A methionine on a helix of the target, a bacterial DUF86 domain-containing protein, lies where both helices of a 68-residue minibinder come to meet it.

Target sequence: MKKKAADILEHIRHYCIDVQETLERFGKDKAVFETDKDFRNSVCMSLFQLGELTGHLPEDFRGATKATIYWPAIKGMRNLFAHNYGAIDIDRVWETALEDIPRLLEFCNKTIEMHRMMEQEAVQPEPDRGALKVNN

Starting binder: SKVELAIQEAIEKIIILPILLIYDIQYEDGGNMTTEQIKKKVKKVKQLIKLVLNNLVDKIEEIEEEEQ

This is the structural model for those sequences.
Amino acid sequence: MKKKAADILEHIRHYCIDVQETLERFGKDKAVFETDKDFRNSVCMSLFQLGELTGHLPEDFRGATKATIYWPAIKGMRNLFAHNYGAIDIDRVWETALEDIPRLLEFCNKTIEMHRMMEQEAVQPEPDRGALKVNN
Amino acid sequence: SKVELAIQEAIEKIIILPILLIYDIQYEDGGNMTTEQIKKKVKKVKQLIKLVLNNLVDKIEEIEEEEQ
Repeated sequence: MKKKAADILEHIRHYCIDVQETLERFGKDKAVFETDKDFRNSVCMSLFQLGELTGHLPEDFRGATKATIYWPAIKGMRNLFAHNYGAIDIDRVWETALEDIPRLLEFCNKTIEMHRMMEQEAVQPEPDRGALKVNN
Repeated sequence: SKVELAIQEAIEKIIILPILLIYDIQYEDGGNMTTEQIKKKVKKVKQLIKLVLNNLVDKIEEIEEEEQ
């Protein structure tokens, strides 16, 4: 059942984008988040999926990248949603969505792209092509 | 500063490459890769690190020109 970390990161990226699109749709307004159940439910469901997916990343991958991503905040989202949603810490959910998710998305984008470049046989670094990369 | 931000961005790219290499080797069925296959992947990682560093040098030169 284990997957490559890059495959798990692709799914994580998907839900990060969903969170950001939802935040934009509702204006990134915390007061609206506190009163609009559709806004909260959409964000919370995406964060729940992110918490689940984070649990599937290898523990040593999370350990090696902990300087970049505070994984406990993301992973903990699954546990916050295991109870009655009326007990959800709205401030913690909001902070995670606003602070941790953009950084996680950037990390996913960078990591997935670097992995894609690692797997490419036909990347053509052009040492002689006019030196945009070597130059001067 | 702009130079410090450019260096930090390059560091993030360089750090992740060996991590991804290790996990790719592990997931190819617990080390079924030959030494030659591993060496090829290590050479690719080396090439990518060099590319990131070369782009960093270019970016620092651009920043210095803008600040003059």

That methionine is target Met118. All structures here are computed, and each change in binding is a model's prediction rather than a measurement. Every swap is made in the binder, starting from the best design so far, called the template.

Q: Does the design with Glu9Pro, Leu20Tyr and Asn54His bind more tightly or more loosely than the template?

A: Far more loosely, the model predicts, and it finds no reliable placement. In the template's first helix, Leu20 nestles against target Thr111, Met114, His115 and Met118, while Glu9 grazes target Lys110. Binder Asn54, in the second helix, has no lasting partner. A bulky tyrosine or a helix-breaking proline could be responsible, but this design cannot separate them.

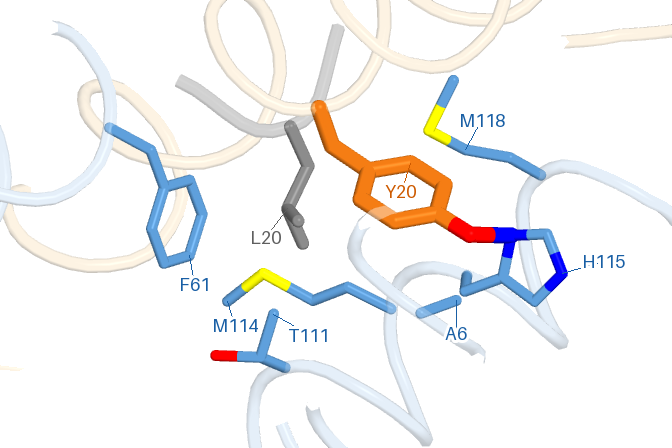
Leu20Tyr, with the old side chain gray, the new one orange and target residues blue, including Thr111, Met114, His115 and Met118. Dashes in these pictures mark polar contacts in a single prediction; a bond that most other predictions lack is treated as absent in the text.

Q: Does binding drop with Val45Ile?

A: No, predicted binding holds steady. Either side chain rests on target Met118 from the second helix, so there seems to be room for an extra carbon. Binder Lys40 loses its salt bridge to target Glu121 at no evident cost. The template stays.

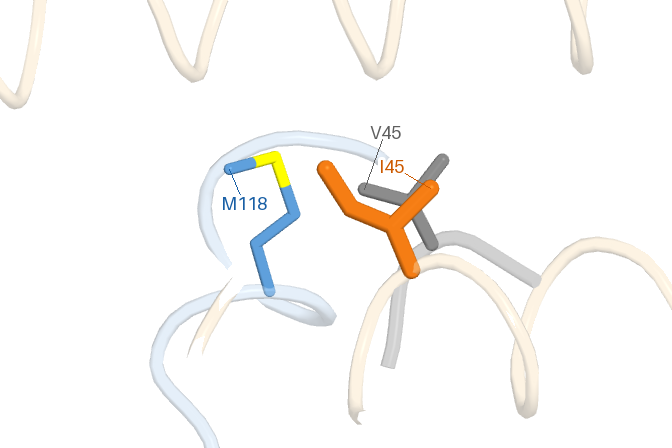
Val45Ile beside target Met118.

Q: Where does Lys44Leu land relative to the template?

A: Far below it in the prediction, with no dependable bound arrangement. Lys44, on the second helix, lies against target Met118 and Val123. Perhaps its long, flexible chain and charged tip suit this edge of the site better than a branched, greasy leucine does.

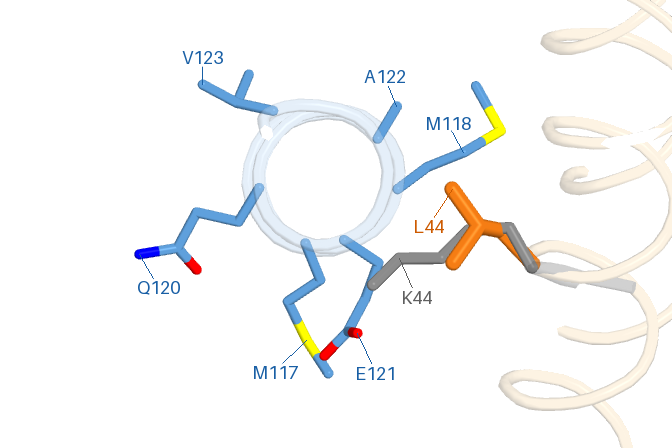
Lys44Leu with nearby target residues, including Met118, Gln120, Glu121 and Val123.

Q: What does Asn55Asp do to the strength of the complex?

A: Nothing notable is predicted. Neither residue at this second-helix position keeps hold of the target. The bridge from binder Lys40 to target Glu121 disappears again, and the swap is left behind.

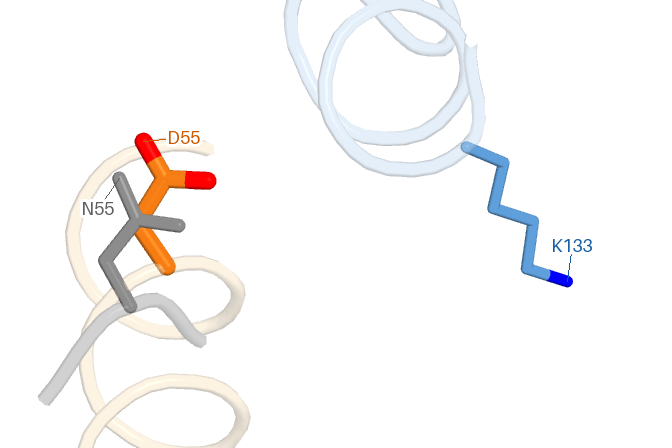
Asn55Asp with target Lys133.

Q: Is the Asp58Glu design a better binder than the template?

A: No, they are modelled as on par. Neither acid engages the target steadily from the second helix. Elsewhere, binder Glu28 gains a salt bridge to target Lys4, while binder Tyr27 leaves target Lys3 and Lys4.

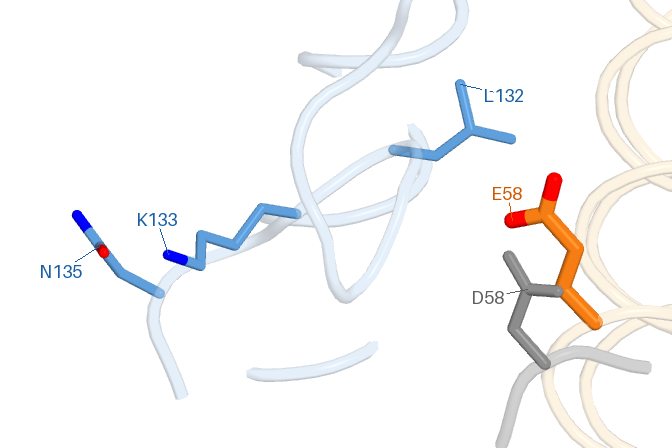
Asp58Glu with target Leu132, Lys133 and Asn135.

Q: Is Leu51Met neutral for binding?

A: Yes, it is expected to be. On the second helix, Leu51 only brushes target Met117, whereas methionine settles against it. Meanwhile binder Tyr27 loses target Lys3 and Lys4, and binder Lys40 loses target Glu121. The starting binder remains the template.

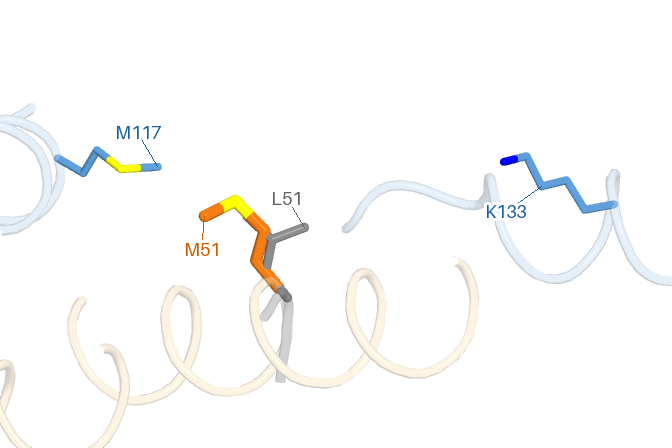
Leu51Met with target Met117 and Lys133.

Q: With Ile19Ala, does binding drop?

A: No, predicted binding climbs, and this design becomes the template. Ile19, in the first helix, leans on target Phe61 and Ala64, and alanine keeps only the phenylalanine. The binder shifts: its Leu20 reaches target Phe61 and its Gln26 hydrogen-bonds to target Asp60. A smaller side chain may let the helix seat better, outweighing the contacts that binder Tyr27 and Lys40 lose and the approach of binder Glu9 to the like-charged target Glu106.

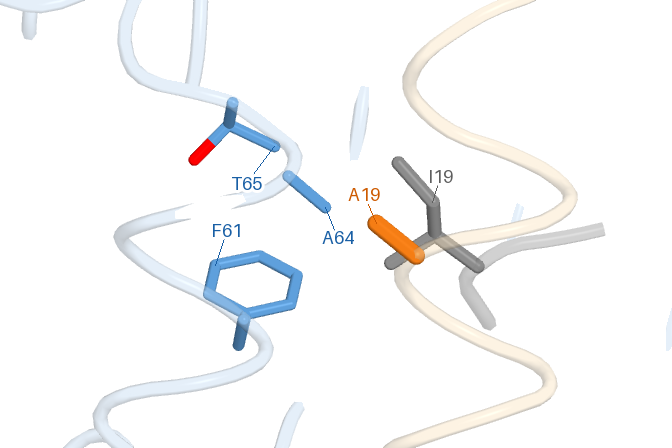
Ile19Ala with target Phe61, Ala64 and Thr65.

Q: Where does Leu20Tyr alone land against the new template?

A: Far below it, as the model cannot place the binder with confidence. Leu20 is surrounded by target Phe61, Thr111, Met114, His115 and Met118, a largely nonpolar pocket that probably cannot fit a rigid ring tipped with a hydroxyl. This swap could by itself account for the first design's result.

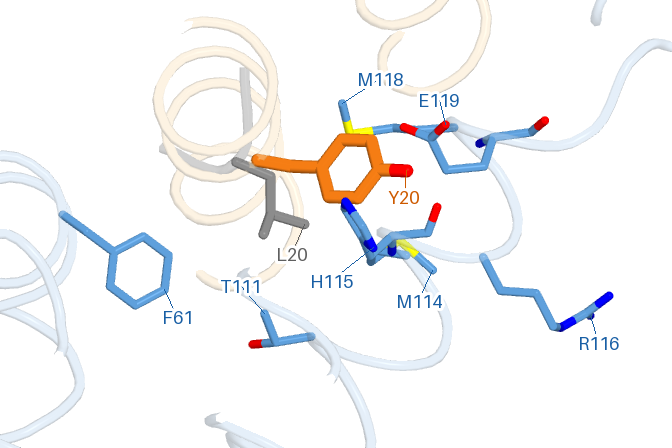
Leu20Tyr laid onto the template's pose, with target residues including Phe61, Thr111, Met114, His115 and Met118.

Q: How does Glu28Arg affect the strength of the complex?

A: It makes no notable difference to the prediction. In the binder's loop, Glu28 sits near the like charge of target Glu119, and arginine turns that into a salt bridge. Exposed charges are already well served by water, which may be why the pairing earns nothing. The template keeps glutamate.

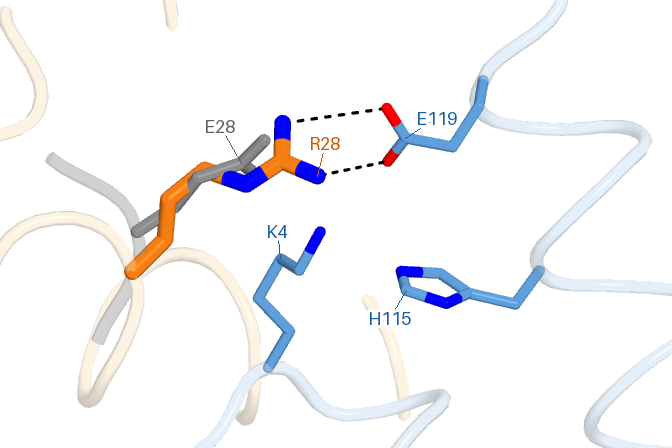
Glu28Arg with target Lys4, His115 and Glu119.

Q: Do Glu12Lys, Asp24His and Lys41Arg together make a better binder?

A: No, a far poorer one is predicted, with no trustworthy docking. In the first helix, Glu12 forms salt bridges with target Arg103 and Lys110, and Asp24 hydrogen-bonds to target His115. In the second, Lys41 pairs with target Glu119. Placing lysine among positive target residues is a plausible cause, though no swap is tested alone.

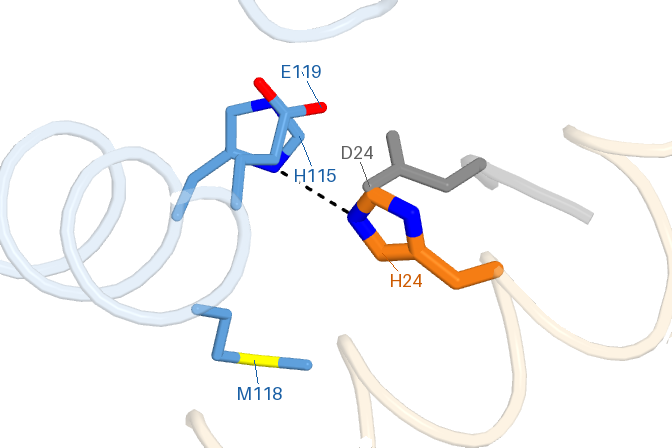
Asp24His with target His115, Met118 and Glu119.

Q: Is Asn54Glu a neutral swap?

A: Yes, according to the model. Asn54 only skims target Asn135, and glutamate finds no regular partner, so there is little to lose. The template is unchanged.

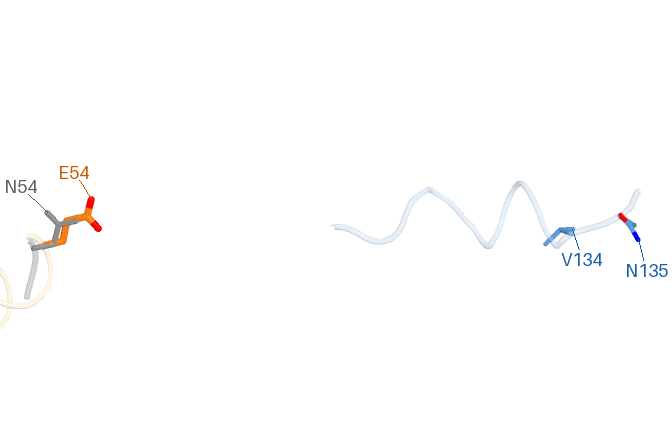
Asn54Glu with target Val134 and Asn135.

Q: Does the Glu9Asp design hold the target more tightly or more loosely?

A: More tightly, by prediction, and it becomes the template. Glu9 bridges to target Lys110 but lies near target Glu106. The shorter aspartate keeps the bridge and, in this design, avoids the like charge, which may explain the gain. Binder Lys44 also gains a hydrogen bond to the backbone of target Gln120, and binder Leu48 meets target Val123.

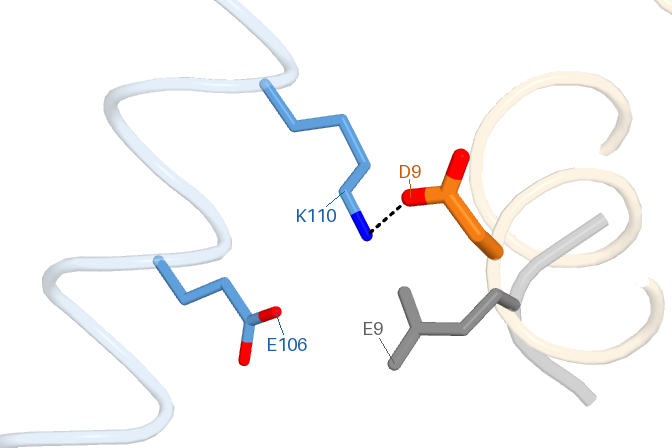
Glu9Asp with target Glu106 and Lys110.

Q: Does binding fall with Glu4Met?

A: No, computed binding stays level. Neither residue engages the target from this spot early in the first helix. Binder Lys13 slips off target Lys110, and the swap is not kept.

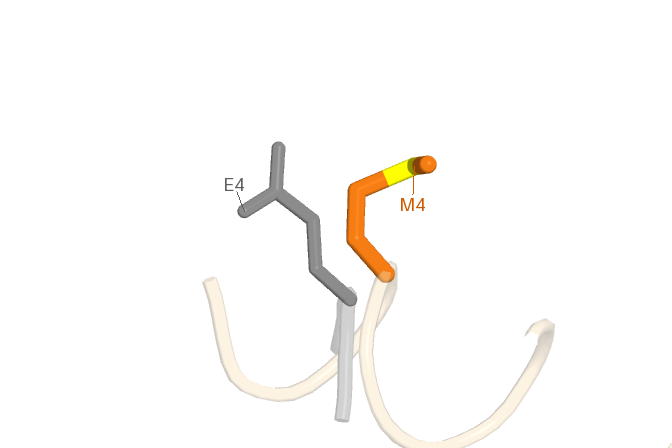
Glu4Met, with no target residue close enough to draw.

Q: Where does the design with Ile22Met, Asp24Ala and Gln26Lys land?

A: Above the template in the prediction, so all three first-helix swaps carry forward. Met22 rests against target Asp60, which isoleucine hardly reaches, and Lys26 replaces a hydrogen bond to that aspartate with a salt bridge. Ala24 makes no lasting contact but removes a negative charge near target Glu119. Binder Tyr27 also gains a hydrogen bond to target Asp60. Better charge matching is a reasonable reading, but no single swap can take the credit.

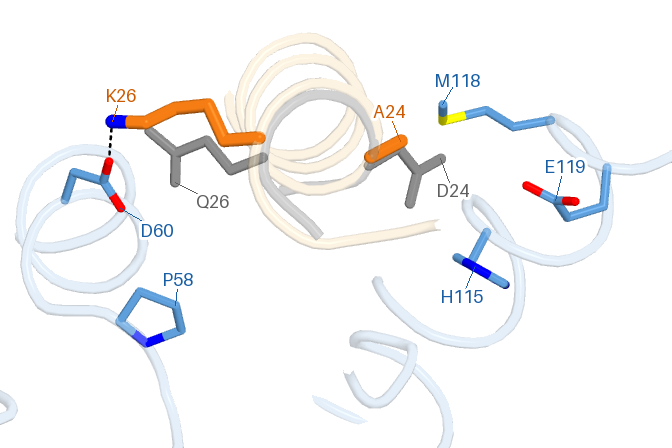
Gln26Lys and Asp24Ala with target residues including Asp60, His115 and Glu119.

Q: What do Leu20Asp, Leu21Ile and Met22Tyr do to the complex?

A: They are predicted to weaken it greatly, leaving no convincing bound structure. Along the template's first helix, Leu20 fills its pocket, Leu21 just reaches target Met118 and Met22 lies on target Asp60. Burying a charge in place of Leu20 is the likeliest problem, although the other swaps may contribute.

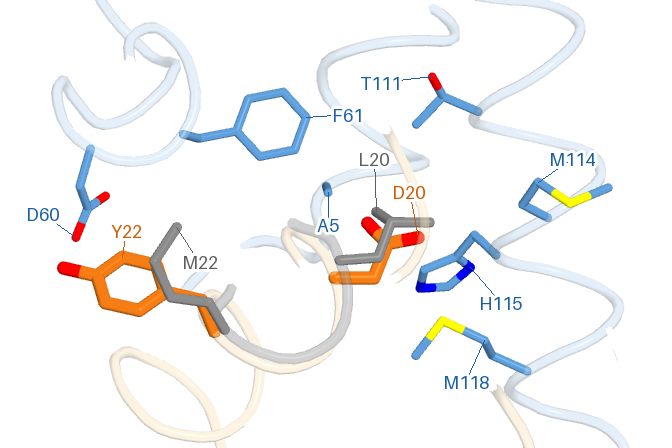
Leu20Asp and Met22Tyr laid onto the template's pose, with target residues including Asp60, Phe61, Met114 and Met118.

Q: Is the Leu51Asp design a better binder than the template?

A: No, their predicted binding is on par. Aspartate gives up leucine's faint touch on target Met117. Since methionine is also tolerated here, the position appears peripheral.

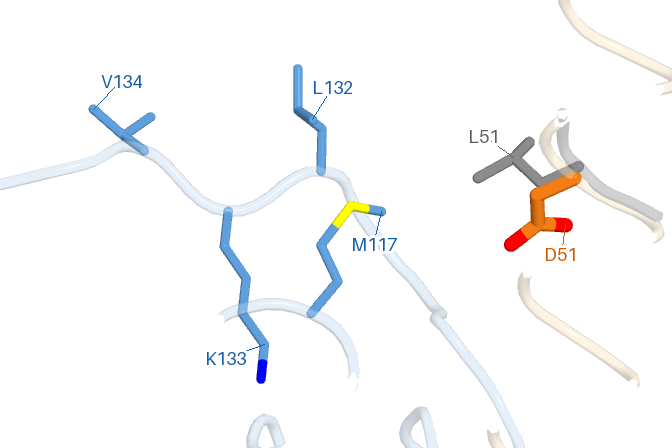
Leu51Asp with target Met117, Leu132, Lys133 and Val134.

The best design overall carries Glu9Asp, Ile19Ala, Ile22Met, Asp24Ala and Gln26Lys. Its interface is modelled with confidence, and it is predicted to bind far better than the start.

Final binder: SKVELAIQDAIEKIIILPALLMYAIKYEDGGNMTTEQIKKKVKKVKQLIKLVLNNLVDKIEEIEEEEQ

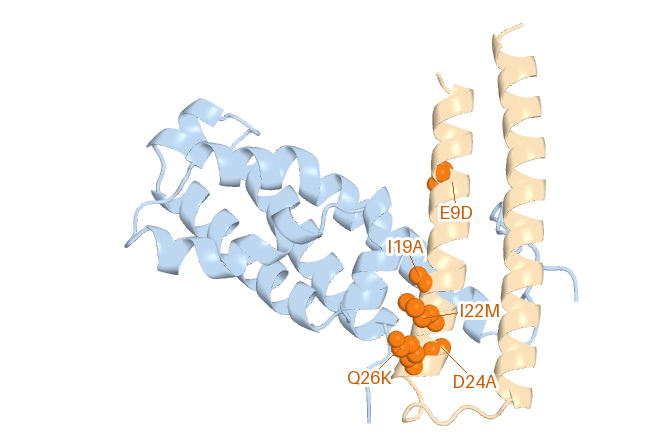
The final complex, with the target pale blue, the binder pale orange and side chains that differ from the start as orange spheres.

Against this target, the predictions favor a nonpolar core, with binder Ile16, Leu17, Leu20, Val45 and Leu48 covering the helix that bears target Met114 and Met118. They prefer leucine at binder position 20, a small residue at 19 facing target Phe61, and lysine over leucine at 44.

Around that core they favor complementary charges: acids at binder positions 9 and 12 for target Lys110, although both end up near target Glu106, and the combination of an uncharged Ala24 with Met22, Lys26 and Tyr27 gathered around target Asp60. The swaps tried singly at binder positions 4, 28, 45, 51, 54, 55 and 58 offer little. The clearest things to avoid are tyrosine at 20 and leucine at 44, while aspartate at 20, proline at 9 and lysine at 12 are suspect only from combined swaps.